Changing a minibinder against a phage ZliS lysozyme family protein

The target, a ZliS lysozyme family protein from an uncultured Caudovirales phage, has this sequence: MLSNWDESFKLVIQSEGGFTNDQKDKGNHLPDGREGCTMLGCTQAVWETYVGKQVTQEEMKQLKADDVKPLYKKNYWDSVRGDDLPVGMDYAVFDFAINAGPNAARKMTQTALGVTSDGVFGPATLNAIKNANGVELLGKFTDAKVKFYQGLSNFDVYGKGWLKRCSHVQQVATEMIG

The 77-residue binder starts as: RRFPTPEEFEPDTLEGARYFGQFLVAAFTNERARARLRDFLELAKRSERHRDAIEDGRPLLRARDPEAYAELERALR

The predicted pose of the binder on its target:
């Protein structure tokens, strides 16, 4: 729902860290070999693609939430059709899209619905979401998300944190539903 | 140093898939990375997470470089 974009972004950005250039994080390696960084959950590689030019780490460090908000909307919220999703599922799908990518998030939603998981949110998928019980669909989405994380090879390192976030997002999205 | 090979991207981690996606988008601004495009697309045939990364990169590439996007679409066919 368009009306839930601002709140969904606020909740997500609160969970993102500030500036880091820790080179142990592969997301901080630029594809051209430069050392990069991340600010407010946005990698320098993603930011440079969005603005169409190279920037410095100091320019990255100066980014504010309002600077990255249009990028988050374009790359994640719009990619999962957030404006067309019911309140609650819009936030939950958006949150997962940031972590695992929009295509994985769209497929996860389709798995939760029990429809073909082709990653394409066409009219049939959107109608099925609108006709579903919101709390039940959110529960199935969360269960599928937990299974996805448990299948990752680095689950033993990050899994407790991922599952804690699954529970948190489900709780907040359920409150949104009312 | 040379650009990473497609096999160096870890398909079973979120970081590996994201790094692959960032590399794919940047490949069309770097001639050496573009020369490796077929190798990256062959890896995607074997890994759902690499396919997902390609799908996430499509709209970014289309907006930035429509000719490179058309080349990617032909290669995926």
């Amino acid at each position: 729902m368009l009306s839930n974009w601002d709140e969904s972004f606020k909740l997500v950005i609160q969970s993102e860290g500030g500036f880091t250039n820790d080179q142990k994080d592969k997301g901080n390696h630029l594809p051209d070999g430069r050392e990069g960084c991340t600010m407010l959950g946005c990698t320098q590689a993603v930011w440079e693609t969005y603005v169409g030019k190279q920037v410095t780490q100091e320019e990255m460090k100066q980014l504010k939430a309002d600077d990255v908000k249009p990028l988050y909307k374009k790359n994640y919220w719009d990619s999962v059709r957030g404006d067309d999703l019911p309140v609650g599922m819009d936030y939950a799908v958006f949150d997962f899209a940031i972590n695992a990518g929009p295509n994985a998030a769209r497929k996860m939603t389709q798995t939760a619905l029990g429809v073909t998981s082709d990653g394409v949110f066409g009219p049939a998928t959107l109608n099925a979401i609108k006709n579903a019980n919101g709390v039940e669909l959110l529960g199935k989405f969360t269960d599928a998300k937990v299974k996805f994380y448990q299948g990752l090879s680095n689950f033993d390192v990050y899994g407790k944190g991922w599952l804690k976030r699954c529970s948190h997002v489900q709780q907040v999205a359920t409150e949104m539903i009312g | 140093r040379r650009f990473p090979t497609p096999e160096e991207f870890e398909p079973d981690t979120l970081e590996g898939a994201r790094y692959f996606g960032q590399f794919l988008v940047a490949a069309f601004t770097n001639e050496r990375a573009r020369a490796r495009l077929r190798d990256f697309l062959e890896l995607a045939k074997r890994s759902e997470r690499h396919r997902d990364a390609i799908e996430d990169g499509r709209p970014l590439l289309r907006a930035r470089d429509p000719e490179a996007y058309a080349e990617l679409e032909r290669a995926l066919r």

The site includes the target's helical stretch from N99 to K107, hydrophobic F148 and L152, polar loop residues S153 and N154, and a patch around K26, P31 and T43. The binder meets it with helices 1 and 3 and its N-terminal loop. All structures and changes in binding here are computed, not measured. Each design alters the best binder so far, called the template, and is compared with it.

Problem 1. Is the binder predicted to bind worse after D52R?

Solution. Yes, it binds worse in the model. On binder helix 3, D52 hydrogen-bonds to target N103, rests against A104 and forms a salt bridge with K107. Arginine yields no reliable pose, probably because it sets one positive charge against another.

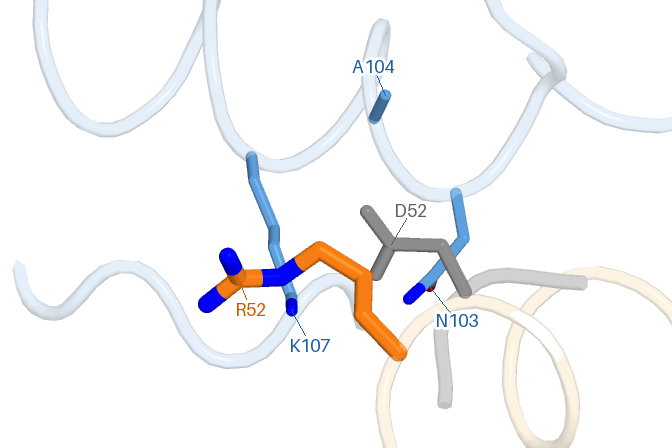
D52R is overlaid on the template's pose near target N103, A104 and K107, with the old side chain gray, the new orange and the target blue. Each close-up shows one of several predicted models, with close polar atoms joined by dashes; a bond that most other predictions lack is treated as absent in the text.

Problem 2. Up, down or flat: how does N30D/A53R affect predicted binding?

Solution. Down. Neither the binder's loop residue N30 nor A53 in helix 3 touches the target consistently, and the variant cannot be placed with confidence. The contacts do not explain this loss.

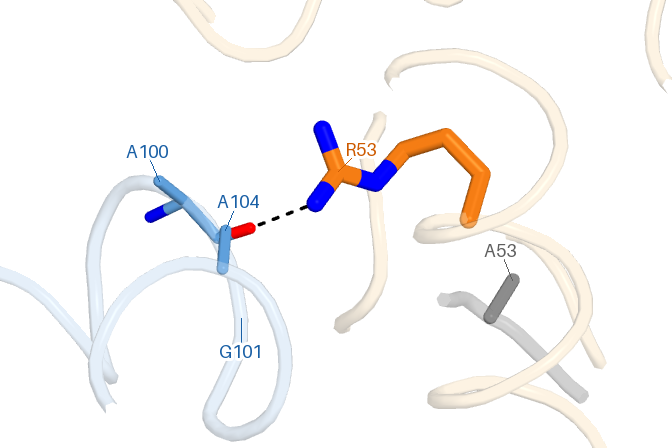
A53R is shown with target A100, G101 and A104.

Problem 3. With D12F/D56L, is computed binding increased, decreased or unchanged?

Solution. Decreased. Binder loop residue D12 hydrogen-bonds to target S153 through its backbone, while D56 in helix 3 lies against G101, P102 and N103 and bonds to the N103 backbone. The new pose is uncertain. Leucine cannot accept that last bond, though either change could be responsible.

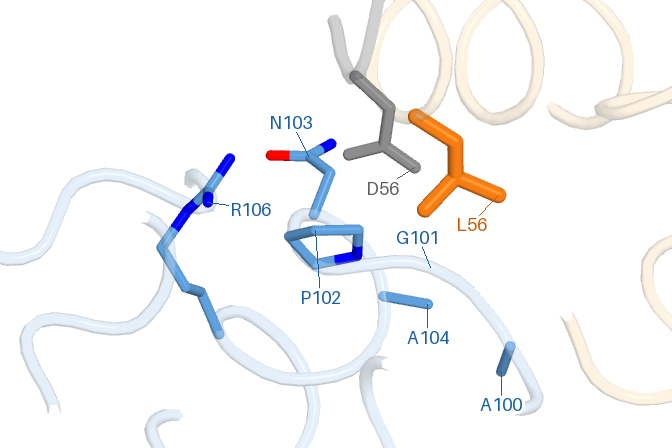
D56L is overlaid on the template's pose beside target A100 to A104 and R106.

Problem 4. Would you keep D12W/V25Y or drop it?

Solution. Drop it; predicted binding suffers. Binder D12 holds target S153, and V25 in helix 1 only grazes target T49. Two large rings may crowd the interface, but no dependable pose emerges to show it.

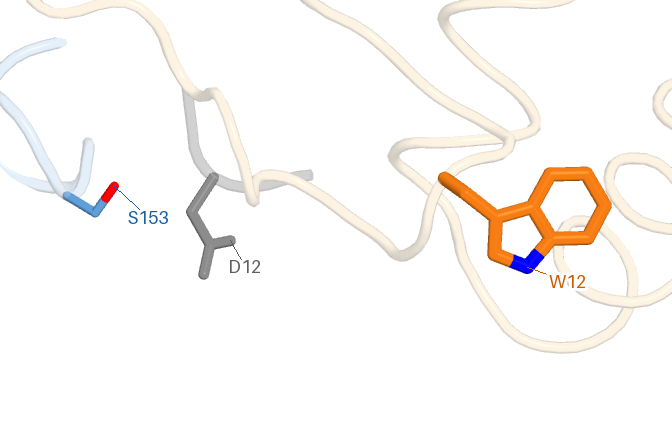
D12W is overlaid on the template's pose beside target S153.

Problem 5. Does F3K/D56V reduce predicted affinity?

Solution. Yes, it seems to decrease, and the pose is unresolved. Lysine removes the binder loop's ring from target P31, and valine cannot repeat the hydrogen bond from binder D56 to the target's N103 backbone. Either could matter.

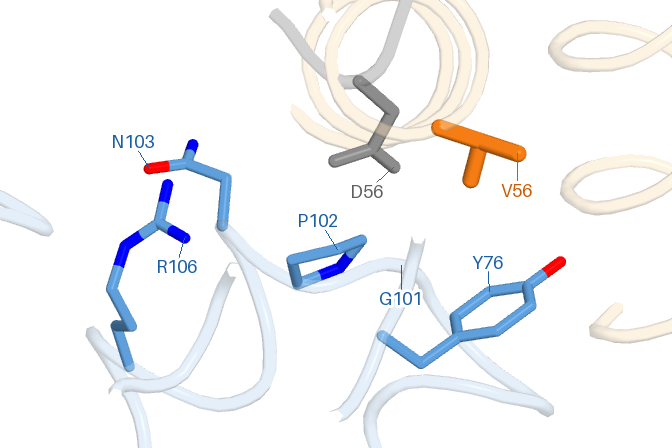
D56V is shown with target Y76, G101, P102, N103 and R106.

Problem 6. Say we engineer E48D into the binder. Gain, loss or no real change in modelled binding?

Solution. Loss. E48 in binder helix 3 forms a salt bridge with target K107. Aspartate keeps the charge but gives no trustworthy pose. It is one carbon shorter and less comfortable in helices, so reach or helix stability may be the cause.

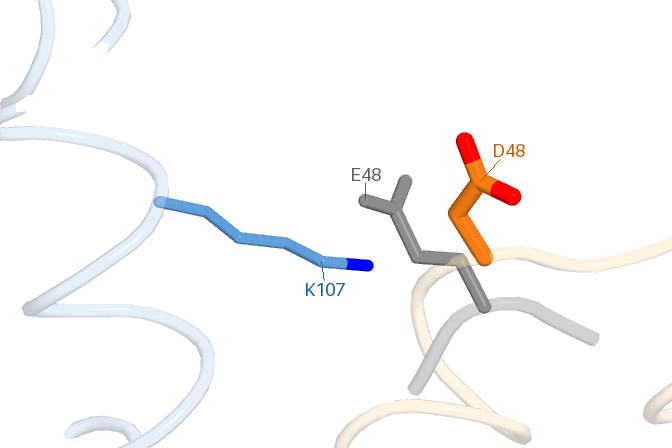
E48D is shown with target K107.

Problem 7. Is F3K/D52R expected to bind worse than the template?

Solution. Yes, it is predicted to bind worse, with no settled pose. It replaces the binder's ring on target P31 and its acid at target K107. D52R already loses alone, so this says little about F3K.

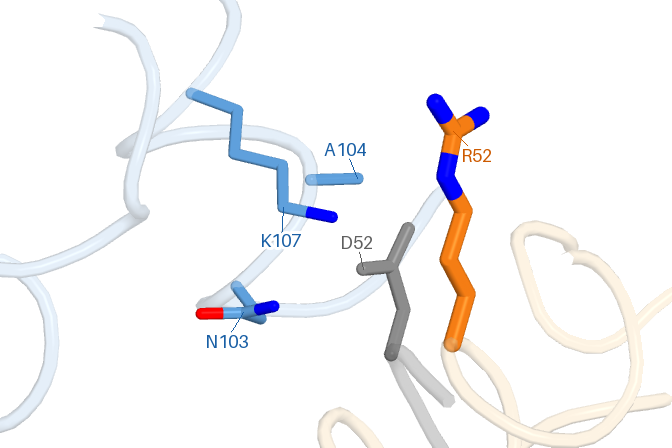
D52R is overlaid on the template's pose near target N103, A104 and K107.

Problem 8. Does E15W/Y19E send predicted binding up or down, or leave it flat?

Solution. Down. In binder helix 1, E15 hydrogen-bonds to target N154 and Y19 brushes target K26. The variant's placement is uncertain. Losing the glutamate's bond may outweigh anything a new acid offers K26, but the changes are not separated.

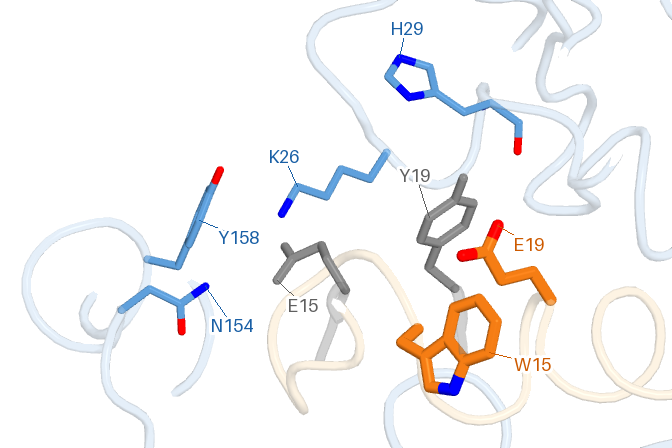
E15W/Y19E is overlaid on the template's pose near target K26, H29, N154 and Y158.

Problem 9. Classify computed binding after F23Y/D52H as increased, decreased or unchanged.

Solution. Decreased, without a reliable pose. F23 in binder helix 1 makes only glancing contact with target P31. Histidine, like arginine, lacks the negative charge that binder D52 offers target K107, a plausible cause, although F23Y may contribute.

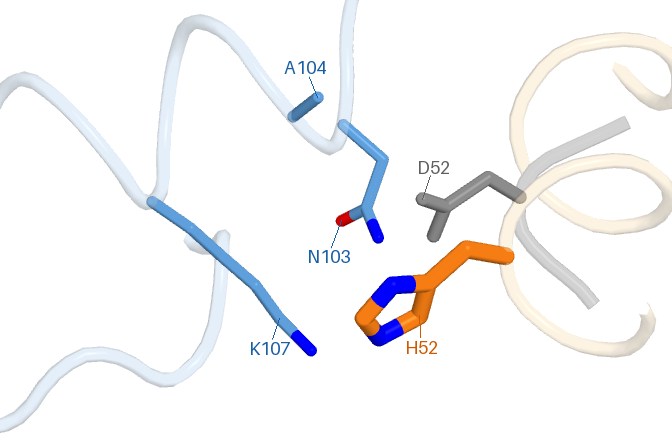
D52H is shown with target N103, A104 and K107.

Problem 10. Should we keep or drop R49L/A53R?

Solution. Keep it; predicted binding improves greatly, and this becomes the template. Binder R49 lay against target F148 and L152, and leucine keeps the F148 contact, plausibly suiting that greasy patch better than a charged residue. Binder R53 reaches lightly to target N99, A100 and G101, where alanine had no lasting contact. Elsewhere, binder R64 gains a hydrogen bond to the target's T49 backbone, and binder F3 leaves P31. A53R lost when paired with N30D, but neither helix 3 change is tried alone, so the credit belongs to the pair.

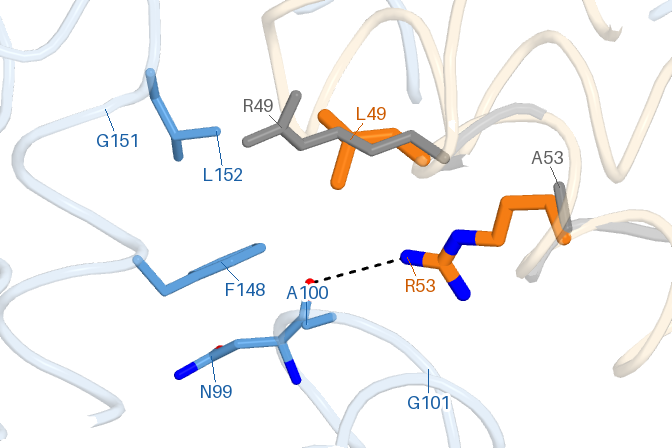
R49L/A53R is shown with target N99, A100, G101, F148, G151 and L152.

Problem 11. Is E10Q/G21A expected to reduce affinity?

Solution. Yes, predicted affinity decreases. Binder loop residue E10 rests against target K26, and glutamine loses that contact, perhaps for lack of charge. Binder position 21 in helix 1 has no regular contact either way. Binder L14 gains packing against target W162, evidently too little to compensate.

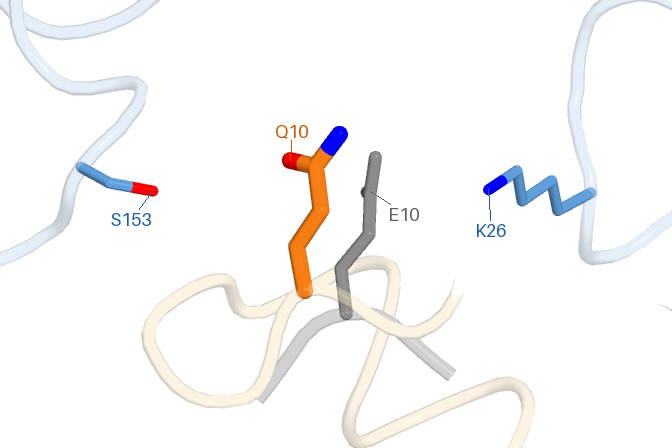
E10Q is shown with target K26 and S153.

Problem 12. Suppose we make T13S. Is the prediction a gain, a loss or no real change?

Solution. A loss. T13 in the binder's loop nestles against target N154, whereas serine only skims S153 and N154. Binder E15 also loses its hydrogen bond to N154, suggesting that threonine's methyl group helps seat this segment.

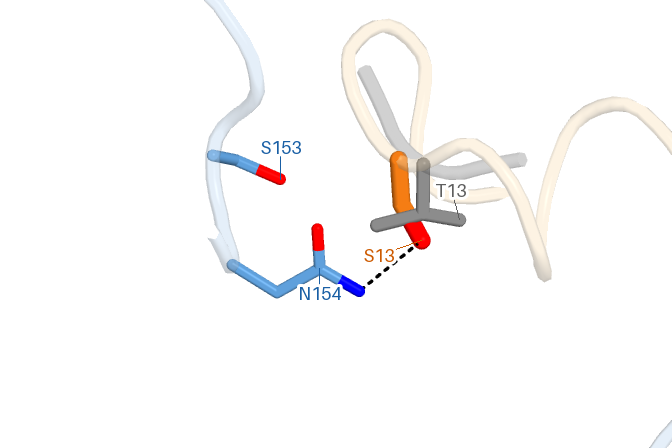
T13S is shown with target S153 and N154.

Problem 13. Does A35E/H50L make a worse binder than the template?

Solution. No, it is predicted to bind better and becomes the template. Neither binder position, in helices 2 and 3 respectively, holds a target contact before or after. The contacts offer no explanation, though an effect on the binder's own fold is possible.

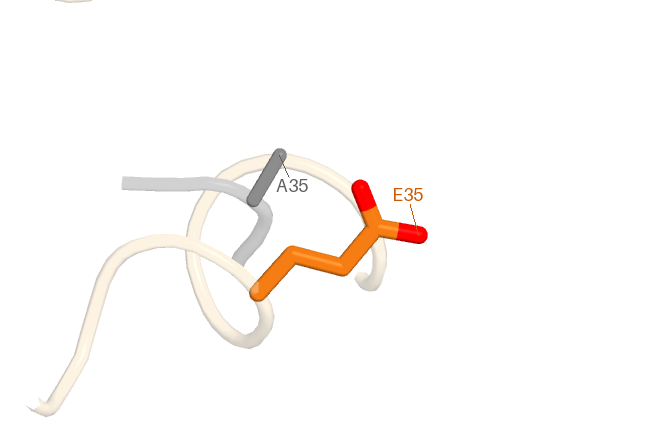
A35E is shown, with no target residue close enough to draw.

Problem 14. Up, down or flat: where does T13M/E55L take modelled binding?

Solution. Down, by a large margin. Binder T13 packs against target N154, and E55 in helix 3 against target N103. The variant has no dependable pose. Both hydrophobic replacements may suit these polar partners poorly, and methionine, like serine, lacks threonine's branched shape.

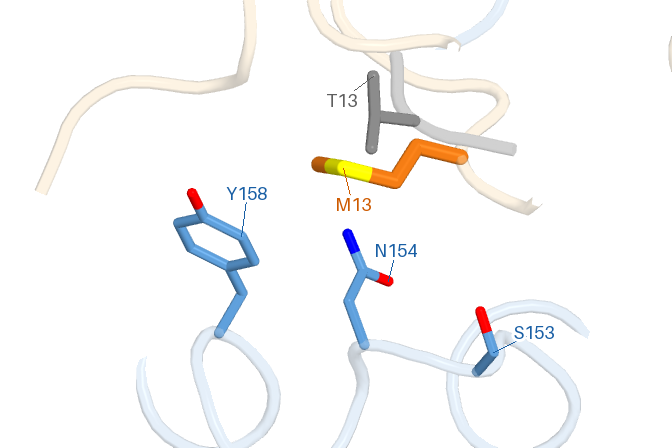
T13M is shown with target S153, N154 and Y158.

Problem 15. Is predicted binding increased, decreased or unchanged by R1M/Q22M?

Solution. Essentially unchanged, so the template stays. At the binder's N-terminus, methionine packs against target P31 and D32, where arginine only grazed D32. In helix 1, binder M22 trades glutamine's contacts with target A45 and V46 for G27, and binder L14 loses target Y149. Gains and losses may cancel.

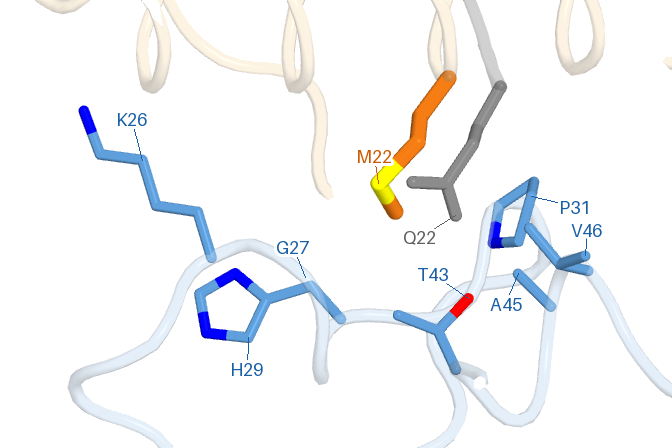
Q22M is shown with target K26, G27, H29, P31, T43, A45 and V46.

Problem 16. Would you keep E10Q/D56I or drop it?

Solution. Drop it; predicted binding suffers badly, and the pose is unresolved. The binder loses its acid beside target K26 and the side chain that hydrogen-bonds to the target's N103 backbone. All three hydrophobic replacements of D56 lose, though each comes with a second change.

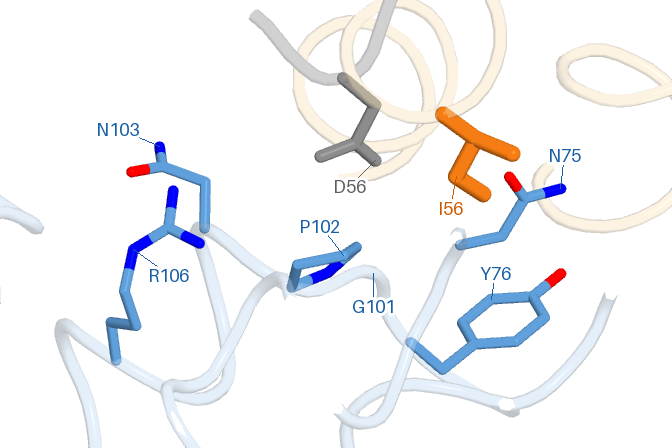
D56I is shown with target N75, Y76, G101, P102, N103 and R106.

Problem 17. Does G57N reduce computed affinity?

Solution. No, it seems to increase, and the change is kept. Position 57 in binder helix 3 has no persistent target contact as either residue, and binder L14 even loses target Y149. The contacts leave this gain unexplained; replacing a flexible glycine may steady the helix.

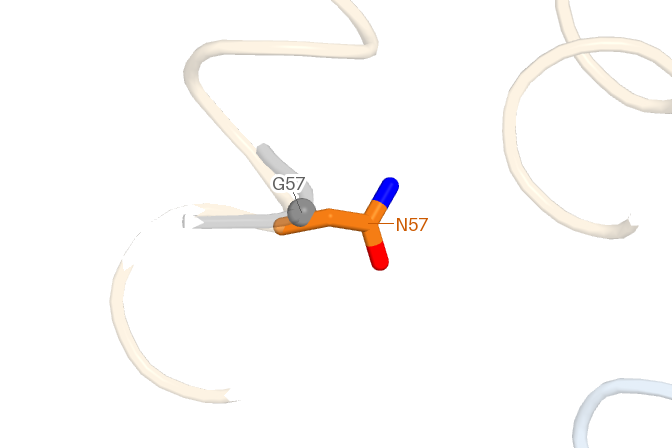
G57N is shown, with no target residue close enough to draw.

The best design carries A35E/R49L/H50L/A53R/G57N and is predicted to bind far better than the start, with a confidently modelled interface. Its sequence is: RRFPTPEEFEPDTLEGARYFGQFLVAAFTNERARERLRDFLELAKRSELLRDRIEDNRPLLRARDPEAYAELERALR

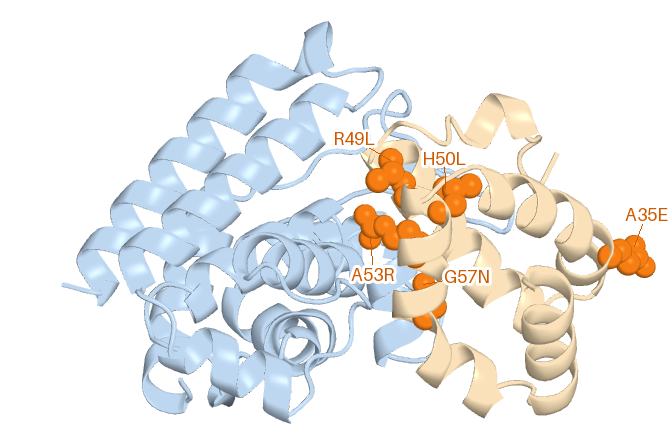
The final complex shows the target in pale blue, the binder in pale orange and the changed side chains as orange spheres.

The predictions favor an acidic face on binder helix 3: E48 and D52 for target K107, and D56 for the N103 backbone. Beside these, they favor the pairing of L49, against target F148 and L152 in the final model, with R53, which there hydrogen-bonds to the N99 backbone. Away from the interface, they favor E35 with L50, and N57.

In the binder's loop and helix 1, the preferred design keeps D12 bonded through its backbone to target S153, branched T13 and polar E15 at N154, and acidic E10 near K26. Hydrophobic L14, never varied, sits against target N99, A100, F148 and L152.

The clearest things to avoid, by prediction, are a positive charge at binder position 52, a shorter acid at 48 and serine at 13. Aromatic rings at 12 and hydrophobic residues at 56 also look unfavorable, though that evidence comes only from paired changes.